The target was aspartate aminotransferase from Pseudomonas, possibly a single domain of it.

Target sequence: MYPQADIPVVQVSLPSRQGPALQTQAGRSLAGLREQGVLVIGSGSITHNLYDLDWSAAPDRVEPWAAEFRDWIIDKLQSNDEAALHHYRTLAPHAVRAHPSDEHLLPLYFARGAGGAFSIAYQGFTMGALGMDIYRFD

Starting minibinder: DDDDDVFAFVLPFRDDGVVRVREVASSNPDLILIVELRYDDDDERLRVTHYVYDRDDDELRELFTITIPLRRDDWRRNSYVFFINLLLLS

Predicted starting complex, target first:
Amino acid sequence: MYPQADIPVVQVSLPSRQGPALQTQAGRSLAGLREQGVLVIGSGSITHNLYDLDWSAAPDRVEPWAAEFRDWIIDKLQSNDEAALHHYRTLAPHAVRAHPSDEHLLPLYFARGAGGAFSIAYQGFTMGALGMDIYRFD
Amino acid sequence: DDDDDVFAFVLPFRDDGVVRVREVASSNPDLILIVELRYDDDDERLRVTHYVYDRDDDELRELFTITIPLRRDDWRRNSYVFFINLLLLS
């Protein structure tokens, strides 16, 4: 038997000025959609500073500051330290450099709110410093 | 003046494993960024391919593919949420 109601593909724009706590809350409001056959994605990058990209970088080049920021975030995700995660801008190394404005990291908080247990599906950078990590929240 | 530049996607789950997302690059309206999520049942992999379509040249160019292992049972269970870059340069 087919489900009658398919949820169409939608792009949801989240207010960037609402911060990690409200993005987490927005994700939590959608937590039930996974049980309704809906794939939920927070679209962002673990690091996003277009001024620091090197278009000619070797494919395996990784800027140390980008890796340090990513590793801090991963550590807090693995320890489930929500307070540290929500205050990343003052607590994480290189936070302002990794995200001069935070609109590309906030989808992480949305995804964490919408899902459950964190795991890493992929880690990598392109152009030296653009984070392409893929995370799961089961 | 607040801009909505934080993105989340809510997509119907598709057992056939193909999802395409398109966005016009904000700095160049002639470039369309396309990300394709394709699940390969035989290999048990999720493939995330980034393309750019150049409207001036009428050419689609593959930029790169990220491939992650994802067991078929996990994919079909759809009990997870992804954090993933679908808007490479926006």
């Amino acid at each position: 038997m087919y489900p009658q109601a398919d949820i169409p593909v939608v792009q949801v724009s989240l207010p960037s000025r609402q911060g990690p706590a409200l993005q987490t809350q927005a994700g939590r409001s959608l937590a039930g959609l996974r049980e309704q056959g809906v794939l939920v994605i927070g679209s962002g990058s673990i690091t996003h500073n277009l001024y620091d990209l090197d278009w000619s970088a070797a494919p395996d080049r990784v800027e140390p500051w980008a890796a340090e920021f990513r590793d801090w975030i991963i550590d807090k995700l693995q320890s489930n330290d929500e307070a540290a995660l929500h205050h990343y801008r003052t607590l994480a190394p290189h936070a302002v450099r990794a995200h001069p404005s935070d609109e590309h990291l906030l989808p992480l908080y949305f995804a964490r709110g919408a899902g459950g247990a964190f795991s890493i599906a992929y880690q990598g950078f392109t152009m030296g410093a653009l984070g392409m990590d893929i995370y799961r929240f089961d | 003046d607040d801009d909505d530049d934080v993105f989340a996607f809510v997509l119907p789950f598709r057992d056939d494993g193909v999802v395409r997302v398109r966005e016009v690059a904000s700095s160049n309206p002639d470039l369309i960024l396309i990300v394709e999520l394709r699940y390969d049942d035989d290999d048990e992999r999720l493939r995330v391919t980034h393309y750019v379509y150049d409207r001036d040249d009428d050419e689609l160019r593959e930029l790169f593919t990220i491939t992650i292992p994802l067991r078929r049972d996990d994919w079909r269970r759809n009990s997870y949420v992804f954090f993933i870059n679908l808007l490479l340069l926006s």

All structures and effects on binding described here were computational predictions, and none was measured.

In our computational screen, F9->I was predicted to leave binding about unchanged, so the starting design remained the reference. Binder F9, in the first strand, had rested against target Q11 and S43 and made a backbone hydrogen bond to target I41. Isoleucine kept that bond and leaned on target V9 instead, suggesting that a branched hydrophobic side chain could stand in for the ring.

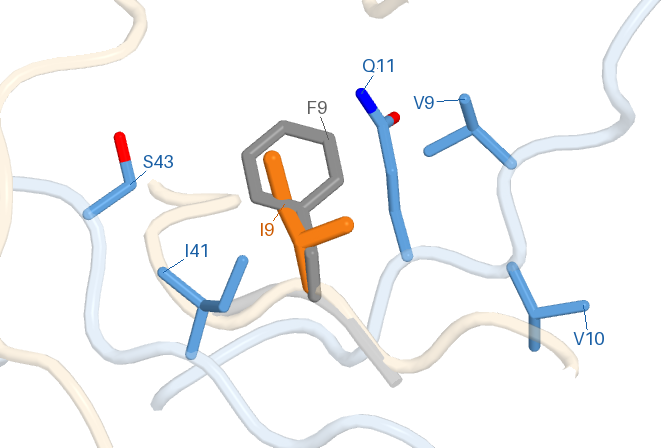
F9->I beside target V9, Q11, I41 and S43, with the old side chain in gray, the new one in orange and target residues in blue. Dashes in these pictures mark polar contacts in a single prediction; the text follows the consensus of the predictions, so the two can differ.

As a result of F9->D, predicted affinity was lost, and the mutant was dropped. Aspartate only grazed target V9, V10 and Q11, and the backbone bond to target I41 disappeared. Binder F13 also lost its hold on target G37. A short, charged side chain seemed poorly suited to covering this surface and holding the strand in place.

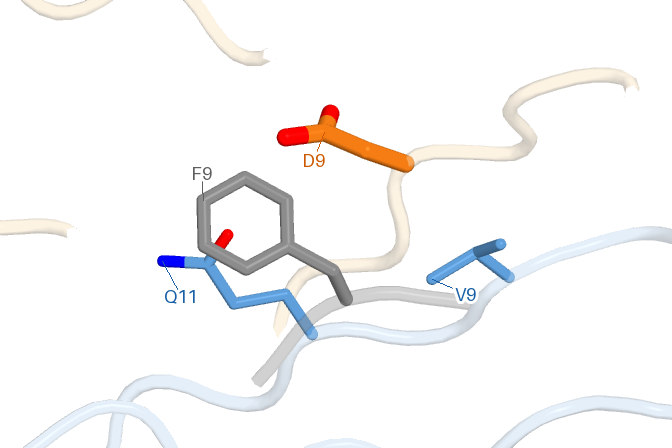
F9->D near target V9 and Q11, with the old binder laid onto the new pose.

F83->I probably impaired binding severely, as modelled, and was not kept. Binder F83, in the sixth strand, had filled a site formed by target G44, S45, I46, P107, L108 and Y135. Isoleucine kept the backbone bond to Y135 and touched G42, but lost side-chain contact with S45, I46 and Y135. Nearby, binder L86 came away from target I41 and S43. The site appeared to need the reach and flat face of the ring.

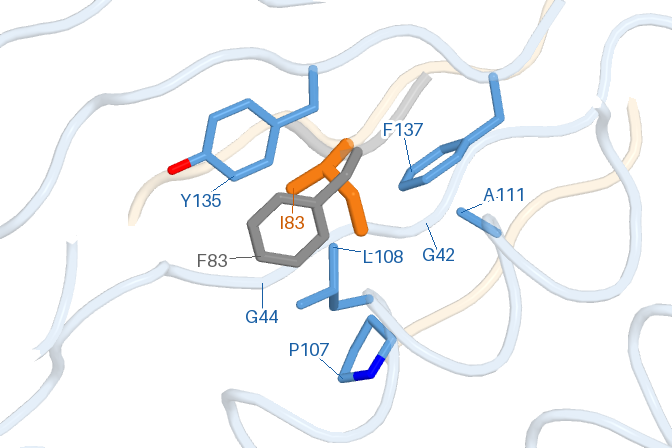
F83->I among target G42, G44, P107, L108 and Y135.

V81->S was likely an improvement, and this mutant became the reference. Binder V81, also in the sixth strand, had touched target R34, V40, A111, A114 and G115. Serine gave up R34 and G115, kept the backbone bond to target F137 and added a hydrogen bond to the backbone of A111. Binder D74 and Y80 also gained contact with target R136. A small hydroxyl side chain may have suited this spot because it could bond to the target helix without crowding it.

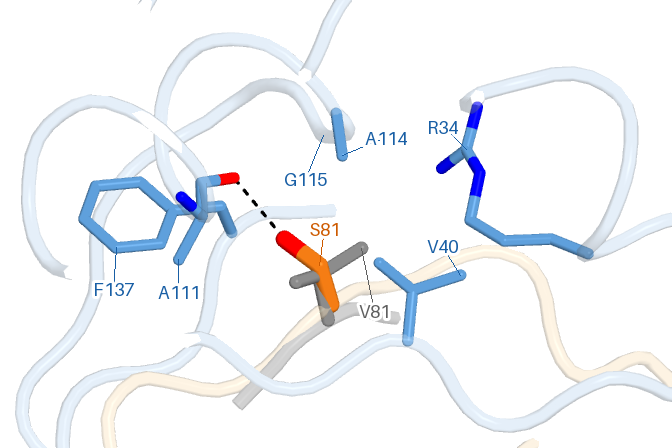
V81->S with target R34, V40, A111, A114 and F137.

If tested, the mutant combining F9->Y, I66->T and S90->R would be expected to come out far behind the reference, and it was discarded. Tyrosine kept the contacts of binder F9. In the fifth strand, threonine stayed against target Y122 but traded M132 for I134. At the binder's C-terminus, arginine lost the backbone hydrogen bonds that S90 had made to target H48 and H104. This mutant alone could not show which mutation cost the most.

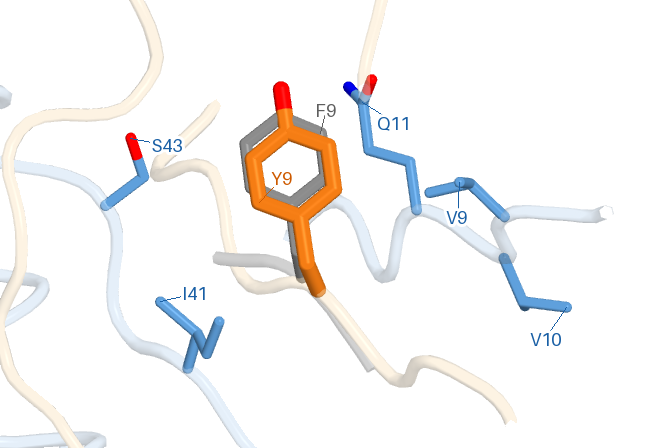
F9->Y, one of the combined mutations, with target V9, Q11, I41 and S43.

In simulations of the complex, the mutant carrying only F9->Y was predicted to bind less favorably than the reference, and it was set aside. The ring still met target V9, Q11 and S43, and the backbone bond to I41 held, so the local contacts did not explain the loss. The added hydroxyl may have been unwelcome here. The drop was smaller than in the triple mutant, implying that I66->T, S90->R or both had added to it.

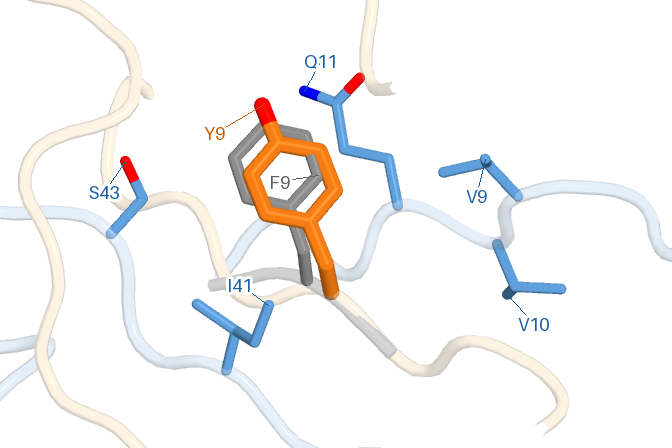
F9->Y alone, with target V9, Q11, I41 and S43.

In our screen, F13->P, Y80->P and L86->K together were predicted to weaken binding, and none was kept. All three lay in binder loops. Proline, which has no backbone NH to donate, lost the hydrogen bond from position 13 to target G37, whereas at position 80 it retained contact with target R136 and D138. Lysine at 86 gave up the leucine's contacts with target I41 and S43 and made a backbone bond to G44. Binder D74 also left target R136 and sat near the like-charged D138. Any of these changes could have contributed.

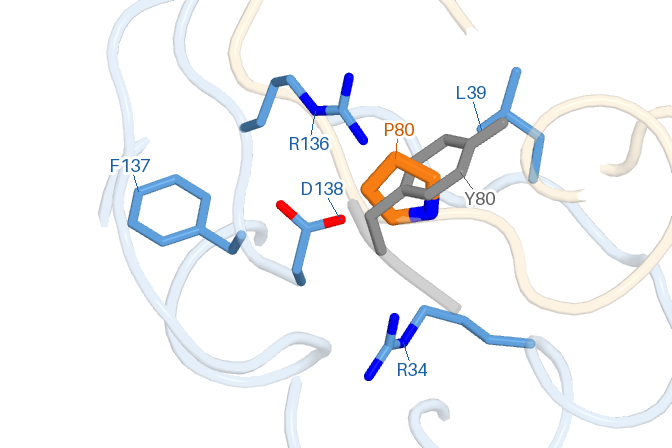
Y80->P near target R34, L39, R136 and D138.

With V10->P, I84->V and N85->S, a great deal of predicted affinity was lost, and the reference stood. Proline removed the backbone hydrogen bond between binder position 10 and target V10. The pose shifted, and binder F7 and A8 lost their backbone bonds to target S43 and V12. The shorter valine at 84 no longer reached target I134, and serine at 85 bonded to target D133 in place of G44 and S45. Proline interrupting the strand pairing was a plausible cause, though it was not tested alone.

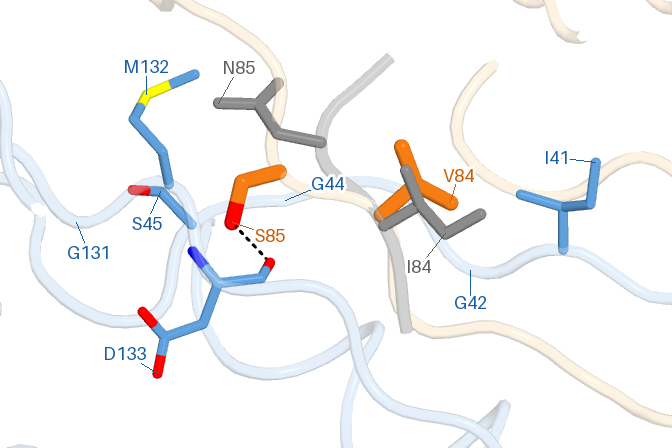
I84->V and N85->S with target I41, G44, S45, M132 and D133.

Going by the predictions, F7->M, F9->A and R22->S in combination probably impaired binding, and they were not carried forward. Methionine at binder position 7 kept the backbone bond to target S43 and added side-chain contact with it. Position 22, in the second strand, only brushed the target's N-terminal end before and after. Alanine at 9 kept the backbone bond to target I41 but left V9, Q11 and S43 without the ring's cover, making it the main suspect.

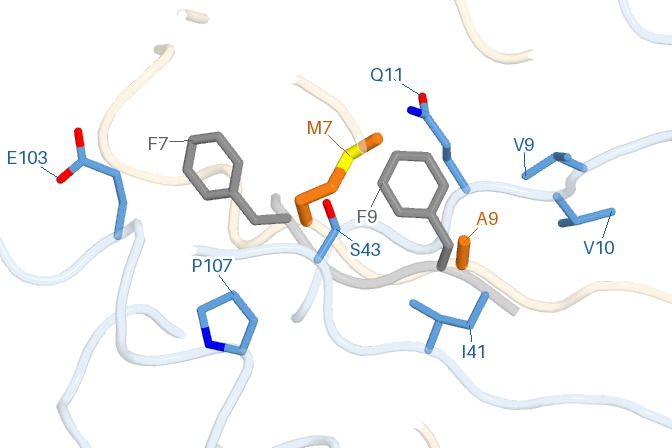
F9->A and F7->M with target V9, Q11, I41, S43, E103 and P107.

V10->L was likely a wash, so the reference kept its valine. The side chain of binder V10 had touched only target V38. Leucine preserved the backbone bond to target V10 and extended into a hydrophobic cluster of target V10, V12, L30, L33, V38 and V40. There was evidently room for it, but the extra contact brought no clear predicted benefit.

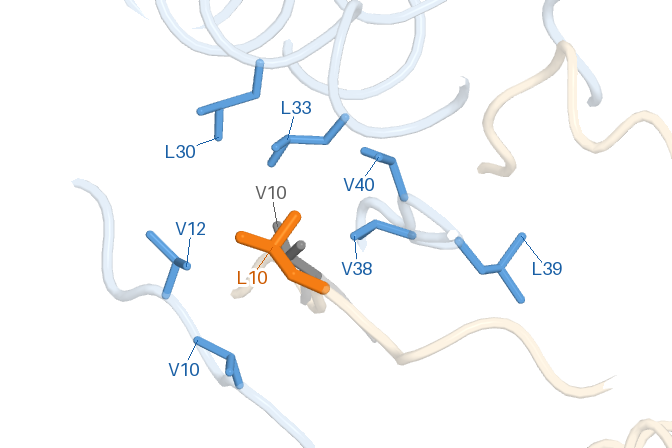
V10->L among target V10, V12, L30, L33, V38 and V40.

If tested by itself, S90->R would be expected to come out behind the reference, and it was rejected. The binder's terminal residue kept its backbone hydrogen bond to target H48 but lost the one to H104. A long, positively charged side chain may have been harder to seat beside these histidines than a compact serine.

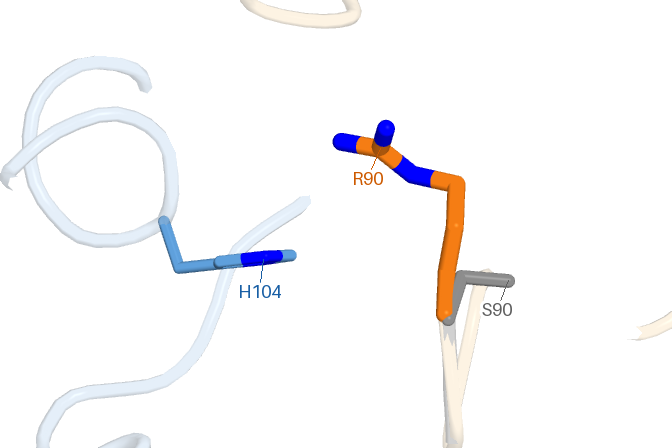
S90->R beside target H104.

In simulations, the F7->Y mutant was predicted to bind less favorably than the reference, and it was not adopted. Both rings left the backbone bond from binder position 7 to target S43 intact. Farther off, binder V19 lost contact with target I7, and binder N85 lay less closely against target G44. These small changes gave no clear explanation.

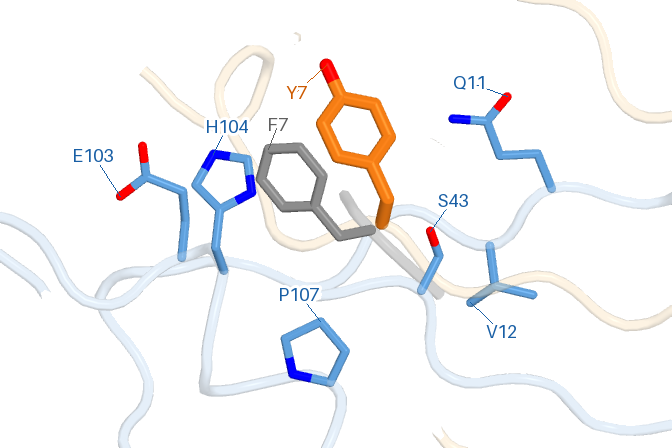
F7->Y with target Q11, S43, E103, H104 and P107.

Our screen predicted that L89->V would leave binding about unchanged, and the reference stayed as it was. Binder L89, in the C-terminal loop, had rested on target W55. The shorter valine only skimmed W55 and nearby target residues such as L50 and L130, suggesting that the leucine's contact had contributed little.

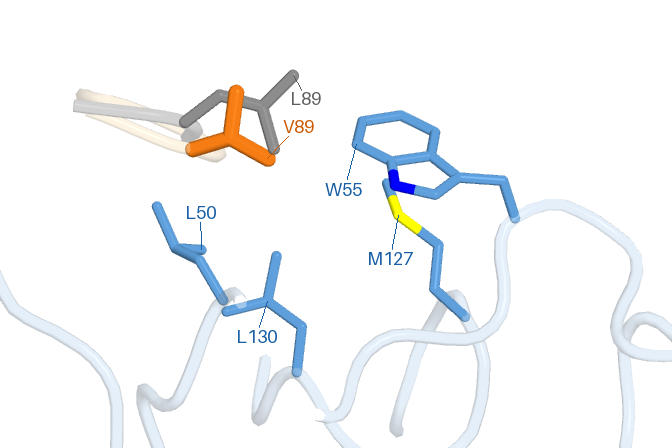
L89->V near target L50, W55, M127 and L130.

As a result of V6->G, F7->Y and V10->L together, predicted affinity was gained, and this mutant became the reference. Glycine at binder position 6 exchanged side-chain contact with target L14 for a backbone hydrogen bond to it, while binder D5 moved against L14. Tyrosine at 7 now lay against target Q11 and S13, and leucine at 10 again entered the cluster around target V12, L33 and V40. Alone, F7->Y had been unfavorable and V10->L neutral. Glycine may have let the strand settle differently, but without a V6->G single mutant the credit belonged to the combination.

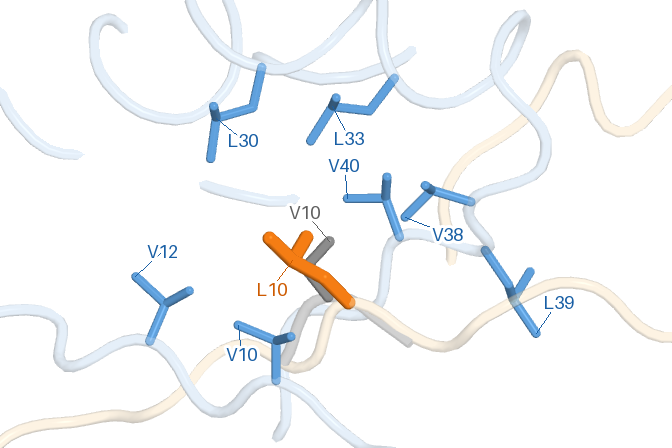
V10->L, one of the combined mutations, with target V10, V12, L30, L33, V38 and V40.

As modelled, F9->G, L10->F and L88->V together probably impaired binding severely, and they were discarded. Glycine at binder position 9 kept the backbone bond to target I41 but had no side chain to cover V9, Q11 and S43. Phenylalanine at 10 stayed in the hydrophobic cluster, gaining target L30 and losing V12. Valine at 88, in the C-terminal loop, lost the leucine's contact with target M132. Binder G6 also lost its bond to target L14, hinting at a looser first strand, although no single cause was isolated.

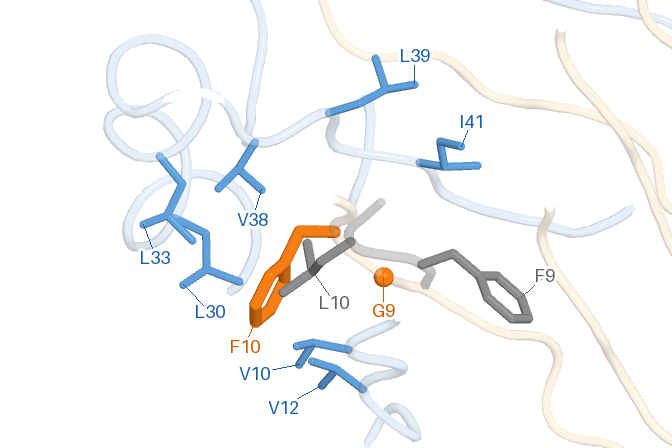
L10->F and F9->G with target V10, V12, L30, L33, V38 and I41.

The combination of F9->S, L10->F and Y51->R was likely a major setback and was not kept. Serine at binder position 9 made no lasting contact with the target. Phenylalanine at 10 touched only target V10 and lost its backbone bond there. Position 51, in the fourth strand, was off the interface before and after. The middle of the first strand had largely let go, perhaps because of the small polar residue at 9, the bulkier one at 10, or both.

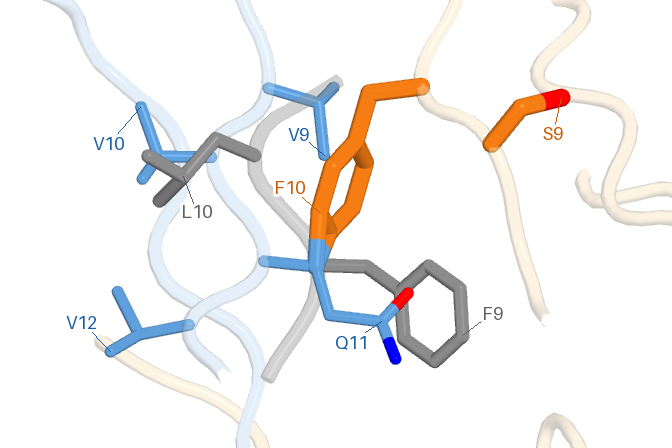
L10->F and F9->S near target V9, V10, Q11 and V12, with the old binder laid onto the new pose.

If tested, the mutant with L11->V, N78->G and F82->L would be expected to come out ahead of the reference, and it took its place. Valine at binder position 11 kept the backbone bond to target L39 but shed side-chain contact with V9, L39 and I41. Glycine at loop position 78 gave up hydrogen bonds to the backbone of target R34 and V38. Leucine at 82 lost target I134 while keeping L39, R136 and the backbone bonds to V40 and G42. Elsewhere, binder R14 gained a hydrogen bond to target G37 and contact with L39, and binder V18 paired with the backbone of target A5. The smaller side chains may have allowed these contacts to form, but their separate effects were unknown.

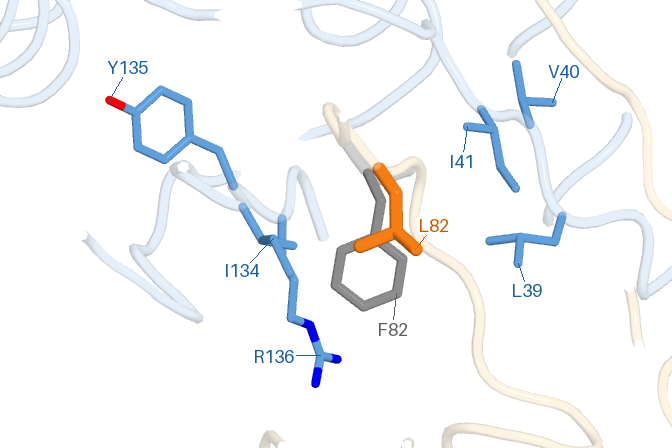
F82->L with target L39, V40, I41, I134 and R136.

That mutant was the best design overall, carrying V6->G, F7->Y, V10->L, L11->V, N78->G, V81->S and F82->L. Its interface was modelled with confidence, and it was predicted to bind far better than the starting design.

Final sequence: DDDDDGYAFLVPFRDDGVVRVREVASSNPDLILIVELRYDDDDERLRVTHYVYDRDDDELRELFTITIPLRRDDWRRGSYSLFINLLLLS

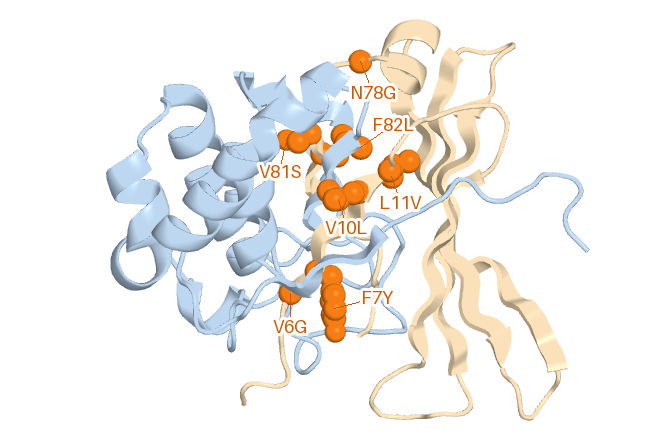
The final complex, with the target in pale blue, the binder in pale orange and the side chains that differ from the start as orange spheres.

The predictions favored a binder that paired two strands with the target's backbone. Binder positions 6 to 11 bonded to target V10, V12 and L14 on one side and L39, I41 and S43 on the other. Positions 81 to 84 bonded to target V40, G42, G44, Y135 and F137.

On that framework, the predictions favored phenylalanine at binder position 83, against target I46, P107, L108 and Y135, and serine at 81, within hydrogen-bonding reach of target A111. Position 9 did best with a sizeable nonpolar side chain, phenylalanine or isoleucine. Position 10 accepted valine or leucine facing the hydrophobic cluster around target V38, and 89 tolerated a smaller residue. G6 with Y7 and L10, and V11 with G78 and L82, were supported only as sets.

The predictions disfavored aspartate or tyrosine at binder position 9, isoleucine at 83, arginine at 90, and tyrosine at 7 on its own. Very small residues at 9, phenylalanine at 10, and proline at 10 or 13 appeared only in losing combinations, so the case for avoiding them was suggestive rather than settled.